# Shaping a minibinder against a Magnetococcus DUF721 protein

The target was a DUF721 domain-containing protein from Magnetococcus, possibly just one domain of it. Its site spanned several helices and adjoining loops, with exposed hydrophobic side chains among histidines and charged groups. The binder had 63 residues and engaged it through two helices.

Target sequence: MGKVVAPWMEHPTGQASLIWKYWHRAISPHIAQHTEPVRLNKGVLTVRVDSASWAQELSFLKTELLEHLNRVLPEPLVADMKFVQGPLKRHQQQRPPNPKTPLPPPRPDEQEKVRAIVAHVADATLRETLYRTLTKHLVWMRLHRSPFK

Starting binder: PPPAERREARRILRLIDRLYRNSIRRAFYVDPDDDEARALYASYYDDIRELLKFARELRREYR

Here is the predicted structure of the unmutated complex.
């Protein structure tokens, strides 16, 4: 029993267009806004990424990304991914505006932990920015558990 | 620069790098149907972008 492949799937451009369409369904919008699938050749999906740090971290997540993508594809066409840094073409759909939901507040113990971490930062603007960022990080860890430590 | 200032700059840079790498990994697990998670992540990532600007400045100053 062989695969049935639509004619456009025989062309690299058509395969990339199919993958691009499913990319936004399979992959978190936050990841999708930094990435662009550009080619599928012999089972290897080339994904353009707009920064080296994103490319590096996504390479560590490759197995999970492949699982999610192949689960939504009509067939499991992608065997591997390759991440290359480059500017995005910007023809992709704009991500919907973030919701206007009030942010969950930090707990006093979270605030105290963060104050201790940033206590000795001399630059006031940097200290404030670190305080806000770390506070949101701790709230996230409490409310939205992750398999990462 | 004095050794203590250089040590503090390195500590801050490691912290920023850790937060940034965490933000990338957490993006994978943001439920698109959870408005609270999306709002919190977007706000967190905006602050990450500001921290990356500071990291560039710190690297120039303490290279």
């Amino acid at each position: 029993m062989g695969k049935v492949v639509a004619p456009w799937m025989e062309h690299p451009t058509g395969q990339a267009s199919l993958i691009w369409k499913y990319w936004h369904r399979a992959i978190s919008p936050h990841i999708a806004q930094h990435t662009e699938p550009v080619r599928l050749n012999k089972g290897v999906l080339t994904v353009r990424v707009d920064s080296a740090s994103w490319a590096q971290e996504l390479s560590f997540l490759k197995t999970e990304l492949l699982e999610h993508l192949n689960r939504v594809l009509p067939e499991p066409l992608v065997a591997d991914m390759k991440f290359v840094q480059g500017p995005l073409k910007r023809h992709q759909q704009q991500r919907p505006p973030n919701p206007k939901t009030p942010l969950p507040p930090p707990r006093p113990d979270e605030q105290e932990k963060v104050r201790a971490i940033v206590a000795h930062v001399a630059d006031a603007t940097l200290r404030e920015t670190l305080y806000r960022t770390l506070t949101k990080h701790l709230v996230w860890m409490r409310l939205h558990r992750s398999p990462f430590k | 620069p004095p050794p203590a200032e250089r040590r503090e700059a390195r500590r801050i840079l490691r912290l920023i790098d850790r937060l940034y790498r965490n933000s990338i990994r957490r993006a994978f697990y943001v439920d698109p149907d959870d408005d609270e998670a999306r709002a919190l992540y977007a706000s967190y990532y905006d602050d990450i972008r500001e921290l990356l600007k500071f990291a560039r400045e710190l690297r120039r100053e303490y290279r």

All structures and effects reported here were computed, not measured. Every change was to the binder, and each design was built on and compared with the current lead, initially the starting sequence.

## Design 1

With serine in place of Glu36 and tryptophan in place of Leu40, predicted binding was essentially unchanged. Both sit in the second helix. The tryptophan kept leucine's contacts with target Lys136, Val139 and Trp140 and added Leu103 and Pro104, while the serine lost Pro104. Gains and losses may have cancelled, and neither change was kept.

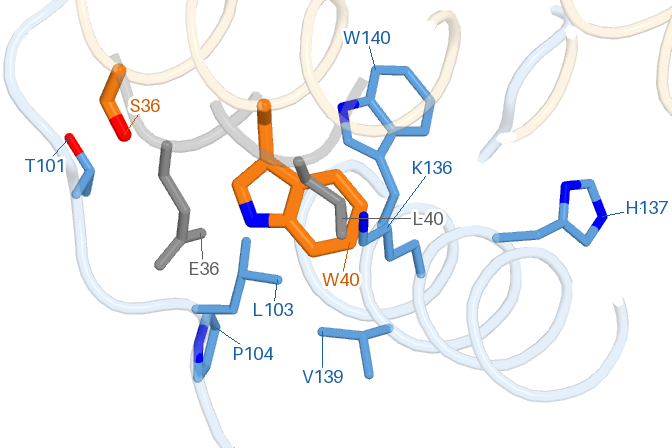
Tryptophan in place of Leu40 and serine in place of Glu36 near target Pro104 and Trp140, with old side chains gray, new ones orange and target residues blue. Dashes in these pictures mark polar contacts in a single prediction; the text counts only contacts that most of the models share.

## Design 2

Glutamate in place of Asp34, methionine in place of Ala37 and serine in place of Asp47 ranked about level with the current lead, which stayed. Ser47 exchanged salt bridges to target Arg132 and Lys136 for a hydrogen bond to Thr133, suggesting those bridges were replaceable. The other two changes found no new partners.

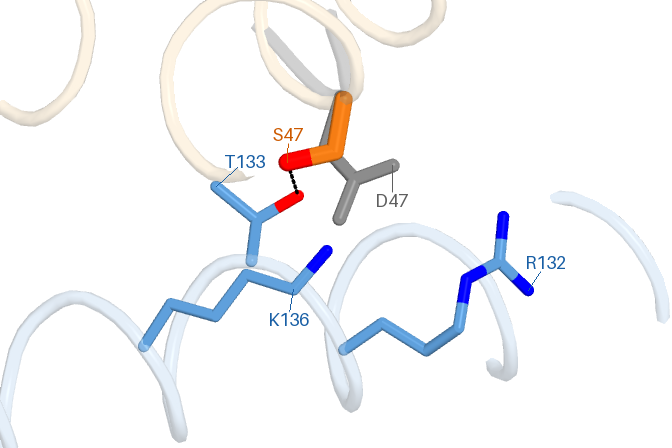
Serine in place of Asp47, with target Arg132, Thr133 and Lys136.

## Design 3

The modelled interface improved with asparagine in place of Arg38 and leucine in place of Tyr44. Leucine lay against the same target residues as tyrosine had (Thr133, Lys136 and His137), while Asn38 gave up target Pro99. A smaller hydrophobic group may have fitted more comfortably, though the contacts did not establish which change helped. This became the current lead.

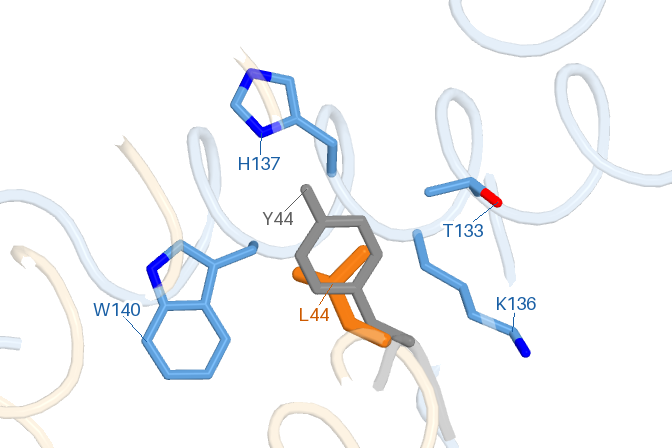
Leucine in place of Tyr44, with target Thr133, Lys136 and His137.

## Design 4

Lysine in place of Arg25, phenylalanine in place of Leu40 and methionine in place of Ser43 reduced predicted binding, and were dropped. Arg25, in the first helix, had formed a salt bridge with target Glu64; lysine kept the charge but found no lasting partner. Met43 lost the hydrogen bond to target Lys136, and Phe40 lost Pro104 and Val139. Any of these losses could have contributed.

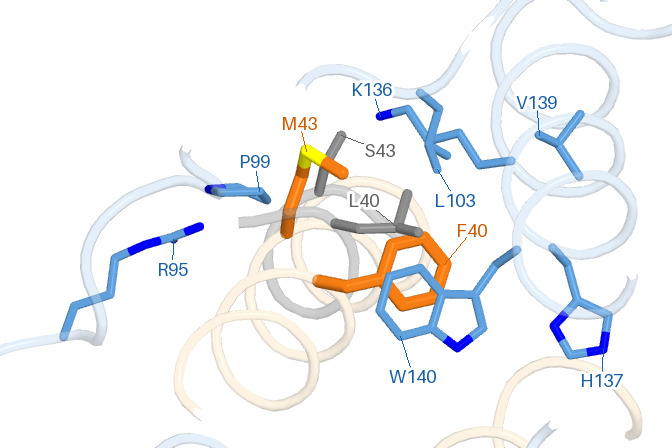
Phenylalanine in place of Leu40 and methionine in place of Ser43, near target Pro99, Leu103 and Lys136.

## Design 5

Predicted affinity decreased sharply with tyrosine in place of Arg11 and alanine in place of Leu44. Tyr11 preserved the hydrogen bond to the backbone of target Ile117. Alanine, however, only grazed target Lys136, losing Thr133 and His137, and the binder shifted. Lost filling at position 44 seemed the likelier cause. Both changes were discarded.

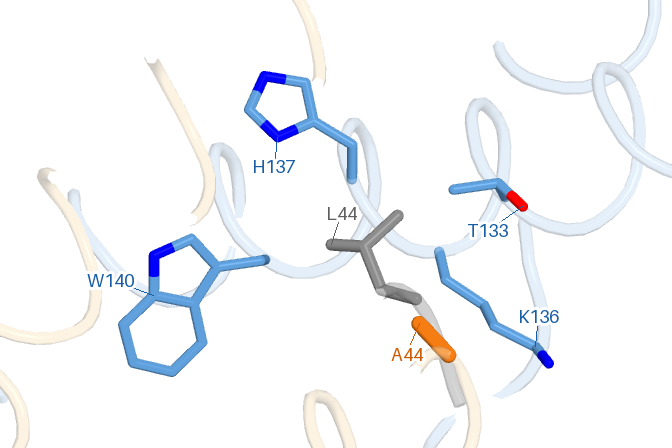
Alanine in place of Leu44, with target Thr133, Lys136 and His137.

## Design 6

Phenylalanine in place of Ile12, methionine in place of Ile24 and asparagine in place of Ala27 ranked far lower and went no further. The original first-helix residues had met hydrophobic target surfaces: Ile12 at Val121 and Leu126, Ile24 at Trp54 and Leu61, and Ala27 at Ile31. Crowding was plausible, but the variant could not be placed reliably, so its contacts offered no explanation.

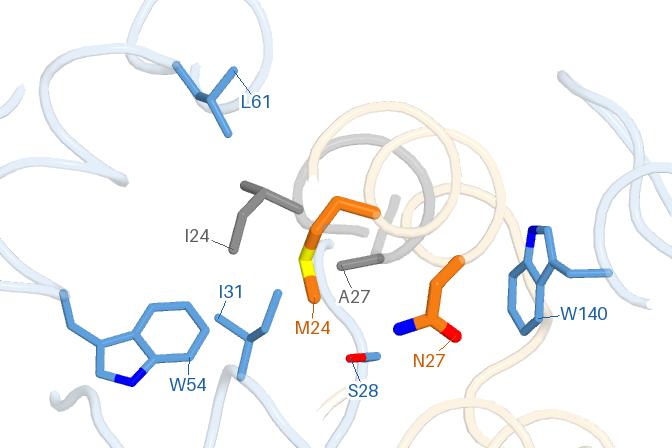
Asparagine in place of Ala27 and methionine in place of Ile24, overlaid on the earlier pose near target Ile31, Trp54 and Leu61.

## Design 7

With arginine in place of Ile12 and glutamate in place of Tyr41, the modelled interface deteriorated. Arg12 only skimmed target Val121 and Leu126, a greasy patch probably ill suited to a charge. Glu41 stayed against target His30 and Trp140 and added hydrogen bonds to Ser28 and His30, yet the pair still fell short of the current lead.

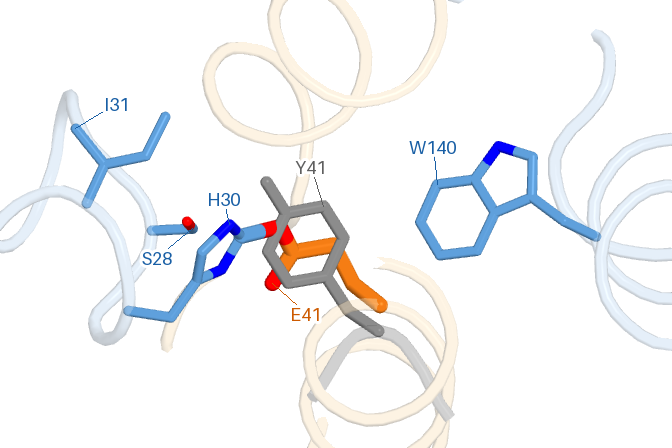
Glutamate in place of Tyr41, with target Ser28, His30 and Trp140.

## Design 8

A design with serine in place of Arg26 and leucine in place of Phe28 was predicted to bind better. Ser26 still touched target Trp140. Leu28 retained target Glu64, Leu65 and His68 and reached Ile31 instead of Ile27. Smaller side chains may have let the end of the first helix settle, although neither change was tested alone. Both passed into the current lead.

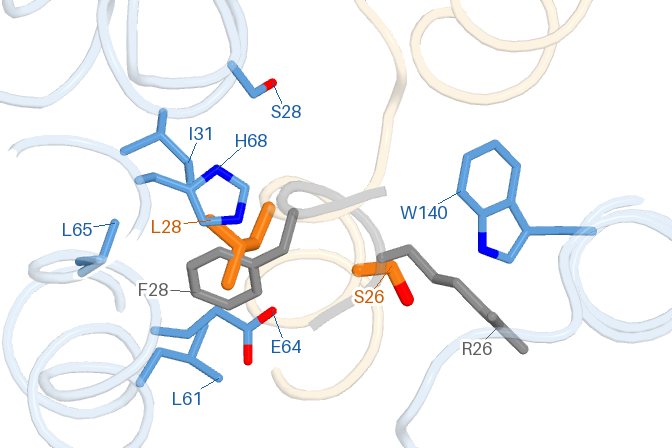
Leucine in place of Phe28 and serine in place of Arg26, with target Ile31, Leu65, His68 and Trp140.

## Design 9

Predicted binding was reduced by glutamine in place of Leu15 and arginine in place of Ile24, so neither was retained. Gln15 largely withdrew from target Leu134. Arg24 gained a salt bridge to target Glu57 but lost Ser53. The new ion pair apparently could not repay making two hydrophobic positions polar.

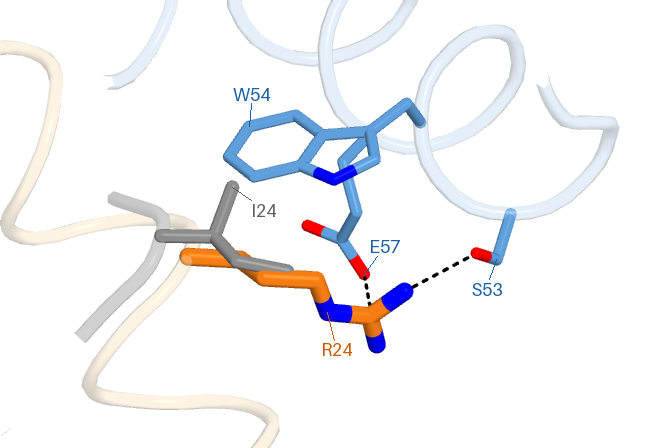
Arginine in place of Ile24, with target Ser53, Trp54 and Glu57.

## Design 10

The modelled interface deteriorated markedly with threonine in place of Tyr20 and phenylalanine in place of Tyr45. Lacking the hydroxyl, Phe45 still touched target Trp54 but no longer hydrogen-bonded to it. Thr20 met target Glu57 instead of Ser53, and binder Asp17 came close to that same glutamate. The lost bond and the charge repulsion may both have hurt. Both tyrosines stayed.

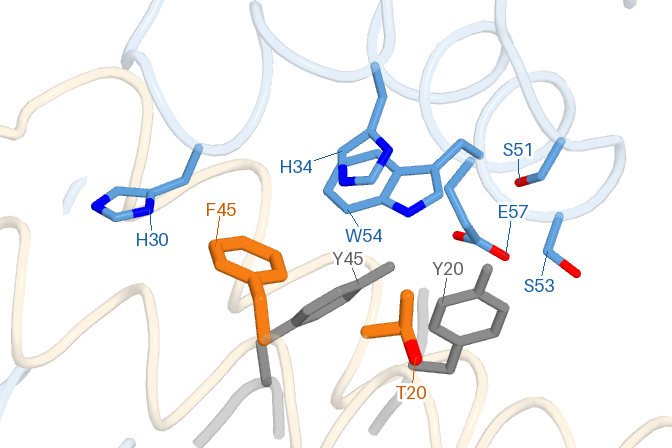
Phenylalanine in place of Tyr45 and threonine in place of Tyr20, with target Ser53, Trp54 and Glu57.

## Design 11

Glutamate in place of Leu40 and methionine in place of Phe54 left predicted affinity about the same, and were not adopted. Glu40 turned from target Val139 and Trp140 toward Thr101 and Leu103, and hydrogen-bonded to His144. Met54 kept target Thr125 and Leu126 and added Thr129. Position 40 seemed able to substitute polar contacts for hydrophobic ones.

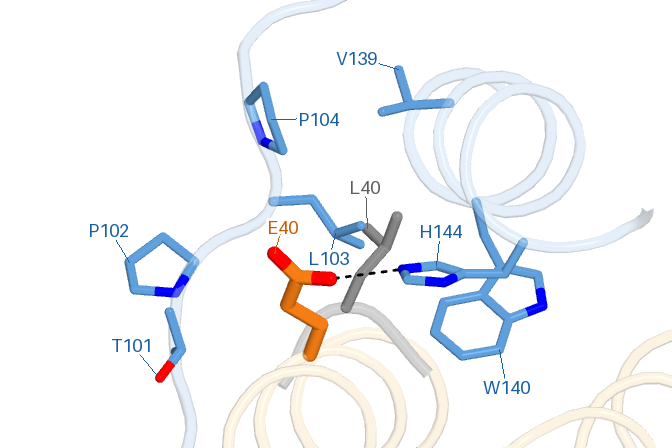
Glutamate in place of Leu40, with target Thr101, Leu103 and His144.

## Design 12

Methionine in place of Arg11, asparagine in place of Arg21 and tyrosine in place of Asn38 ranked lower, leaving the current lead intact. Met11 lost the hydrogen bond to target Ile117, while Asn21 stayed beside Glu57. Tyr38 traded a hydrogen bond to target His30 for contacts with Pro29, Gln94, Arg95 and Pro97. Those additions evidently did not offset the losses.

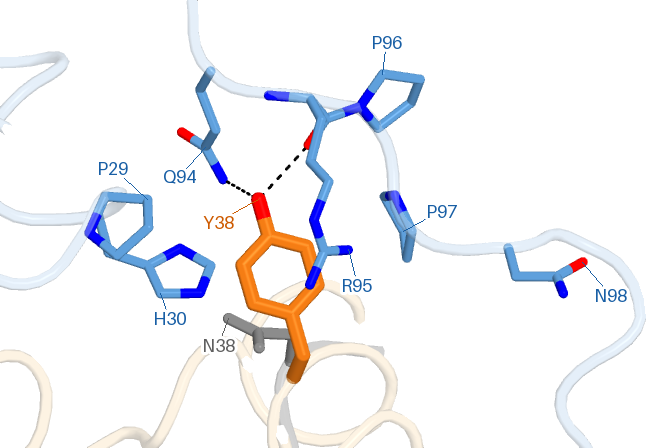
Tyrosine in place of Asn38, with target His30, Gln94, Arg95 and Pro97.

## Design 13

Predicted affinity decreased with leucine in place of Tyr29, serine in place of Asp35 and leucine in place of Phe54, and all were set aside. Tyr29 had hydrogen-bonded to target Glu64 and rested against Pro147 and Phe148; leucine did neither. That looked the likeliest cause, since Asp35 had hardly engaged the target and Leu54 preserved phenylalanine's contacts.

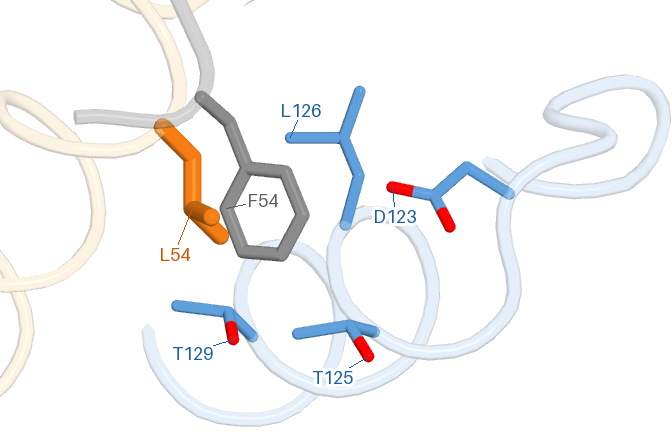
Leucine in place of Phe54, with target Thr125, Leu126 and Thr129.

## Design 14

Valine in place of Leu28 and threonine in place of Ser43 made little difference to predicted binding, so the current lead stood. Val28 lost target Glu64 and His68 but held Ile31 and Leu65 and gained Leu61, perhaps enough hydrophobic contact to compensate. Thr43 hydrogen-bonded to the backbone of target Thr101 instead of to Lys136.

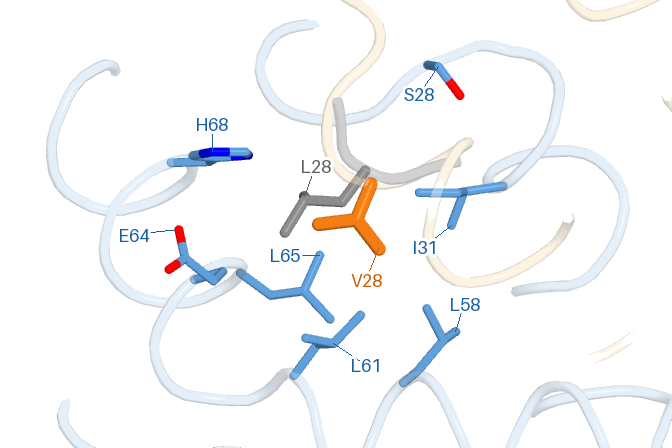
Valine in place of Leu28, with target Ile31, Leu61 and Leu65.

## Design 15

With glutamate in place of Ser26, asparagine in place of Leu28 and glutamate in place of Asp47, the design was predicted to bind worse and was dropped. Glu26 hydrogen-bonded to target Trp140, and Glu47 kept both salt bridges. Asn28 hydrogen-bonded to target Glu64 but left Ile31, Leu65 and His68. A polar amide in that largely hydrophobic hollow was the most plausible liability.

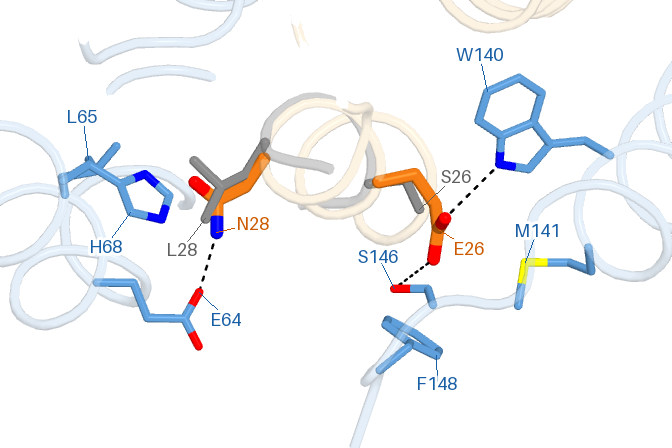
Asparagine in place of Leu28 and glutamate in place of Ser26, with target Glu64, Leu65 and Trp140.

## Design 16

Predicted affinity increased with alanine in place of Arg21, isoleucine in place of Ser23 and glutamate in place of Phe54. The contacts did not readily explain this. Ala21 remained beside target Glu57, Ile23 only brushed His137, and Glu54 lost Leu126 while approaching the like-charged Asp123. Binder Leu15 and Leu19 did gain target Leu130 and Thr133, respectively, but they had also done so in designs that ranked no higher. All three changes entered the current lead.

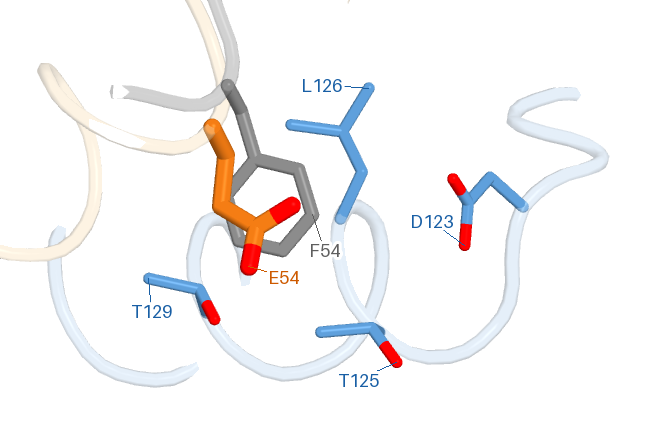
Glutamate in place of Phe54, with target Asp123, Thr125 and Leu126.

## Design 17

Arginine in place of Ala21, isoleucine in place of Leu28 and phenylalanine in place of Tyr41 ranked lower and were not kept. Arg21 and Phe41 met the same target residues as their predecessors, while Ile28 exchanged target His68 for Leu65. These modest differences did not account for the decline.

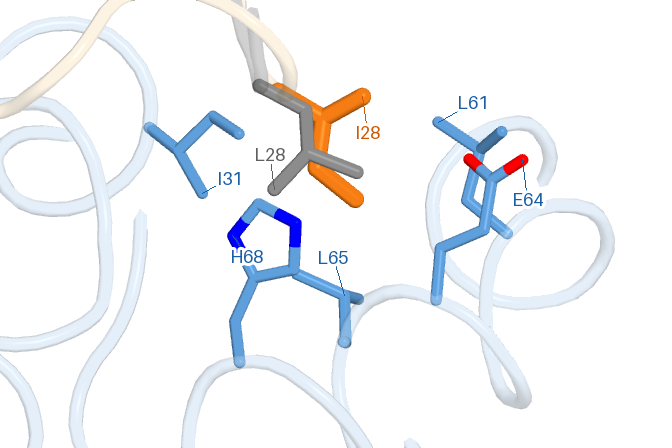
Isoleucine in place of Leu28, with target Ile31, Leu61, Leu65 and His68.

## The resulting binder

Design 16 was the best overall, combining its changes with those of designs 3 and 8. It ranked far higher than the start, with a confidently predicted interface.

Final binder: PPPAERREARRILRLIDRLYANIIRSALYVDPDDDEANALYASLYDDIRELLKEARELRREYR

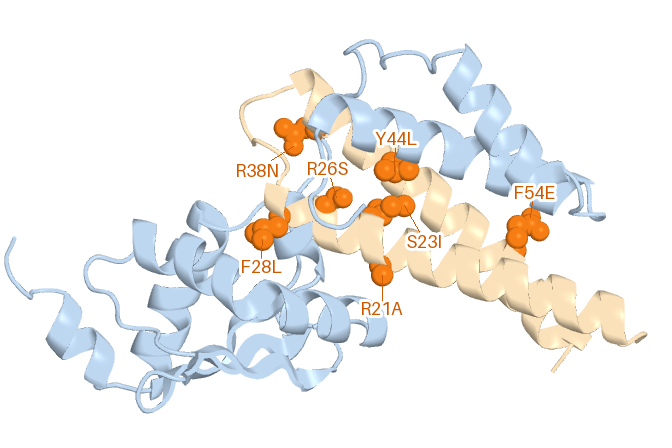
The final complex, with the target pale blue, the binder pale orange and side chains that differ from the start as orange spheres.

## What this target wants

Because changes came in groups, preferences at single positions remain inferences. The predictions favored hydrophobic side chains along the first helix: binder Ile12, Leu15 and Leu19 against target Val121, Leu126, Leu130 and Leu134, then binder Ile24 and a small Ala27 near target Trp54. Position 28 suited a compact aliphatic residue beside target Ile31 and Leu61, with leucine the best supported. In the second helix, position 44 suited leucine against target Lys136 and His137.

The predictions also favored keeping binder Tyr20 by target Ser53, binder Tyr29 by target Pro147 and Phe148, binder Tyr41 by target His30 and Trp140, and binder Tyr45 hydrogen-bonded to target Trp54. Binder Arg25 supplied a salt bridge to target Glu57, while small polar residues at binder positions 26, 38 and 43 hydrogen-bonded to target Trp140, His30 and Lys136. Binder positions 40, 47 and 54 appeared more permissive.

The predictions argued against polar or charged residues at binder positions 12, 15, 24 and 28, shrinking position 44 to alanine, and enlarging positions 12 and 27 together with methionine at 24. New hydrogen bonds or salt bridges generally brought no predicted gain when hydrophobic contact was given up for them.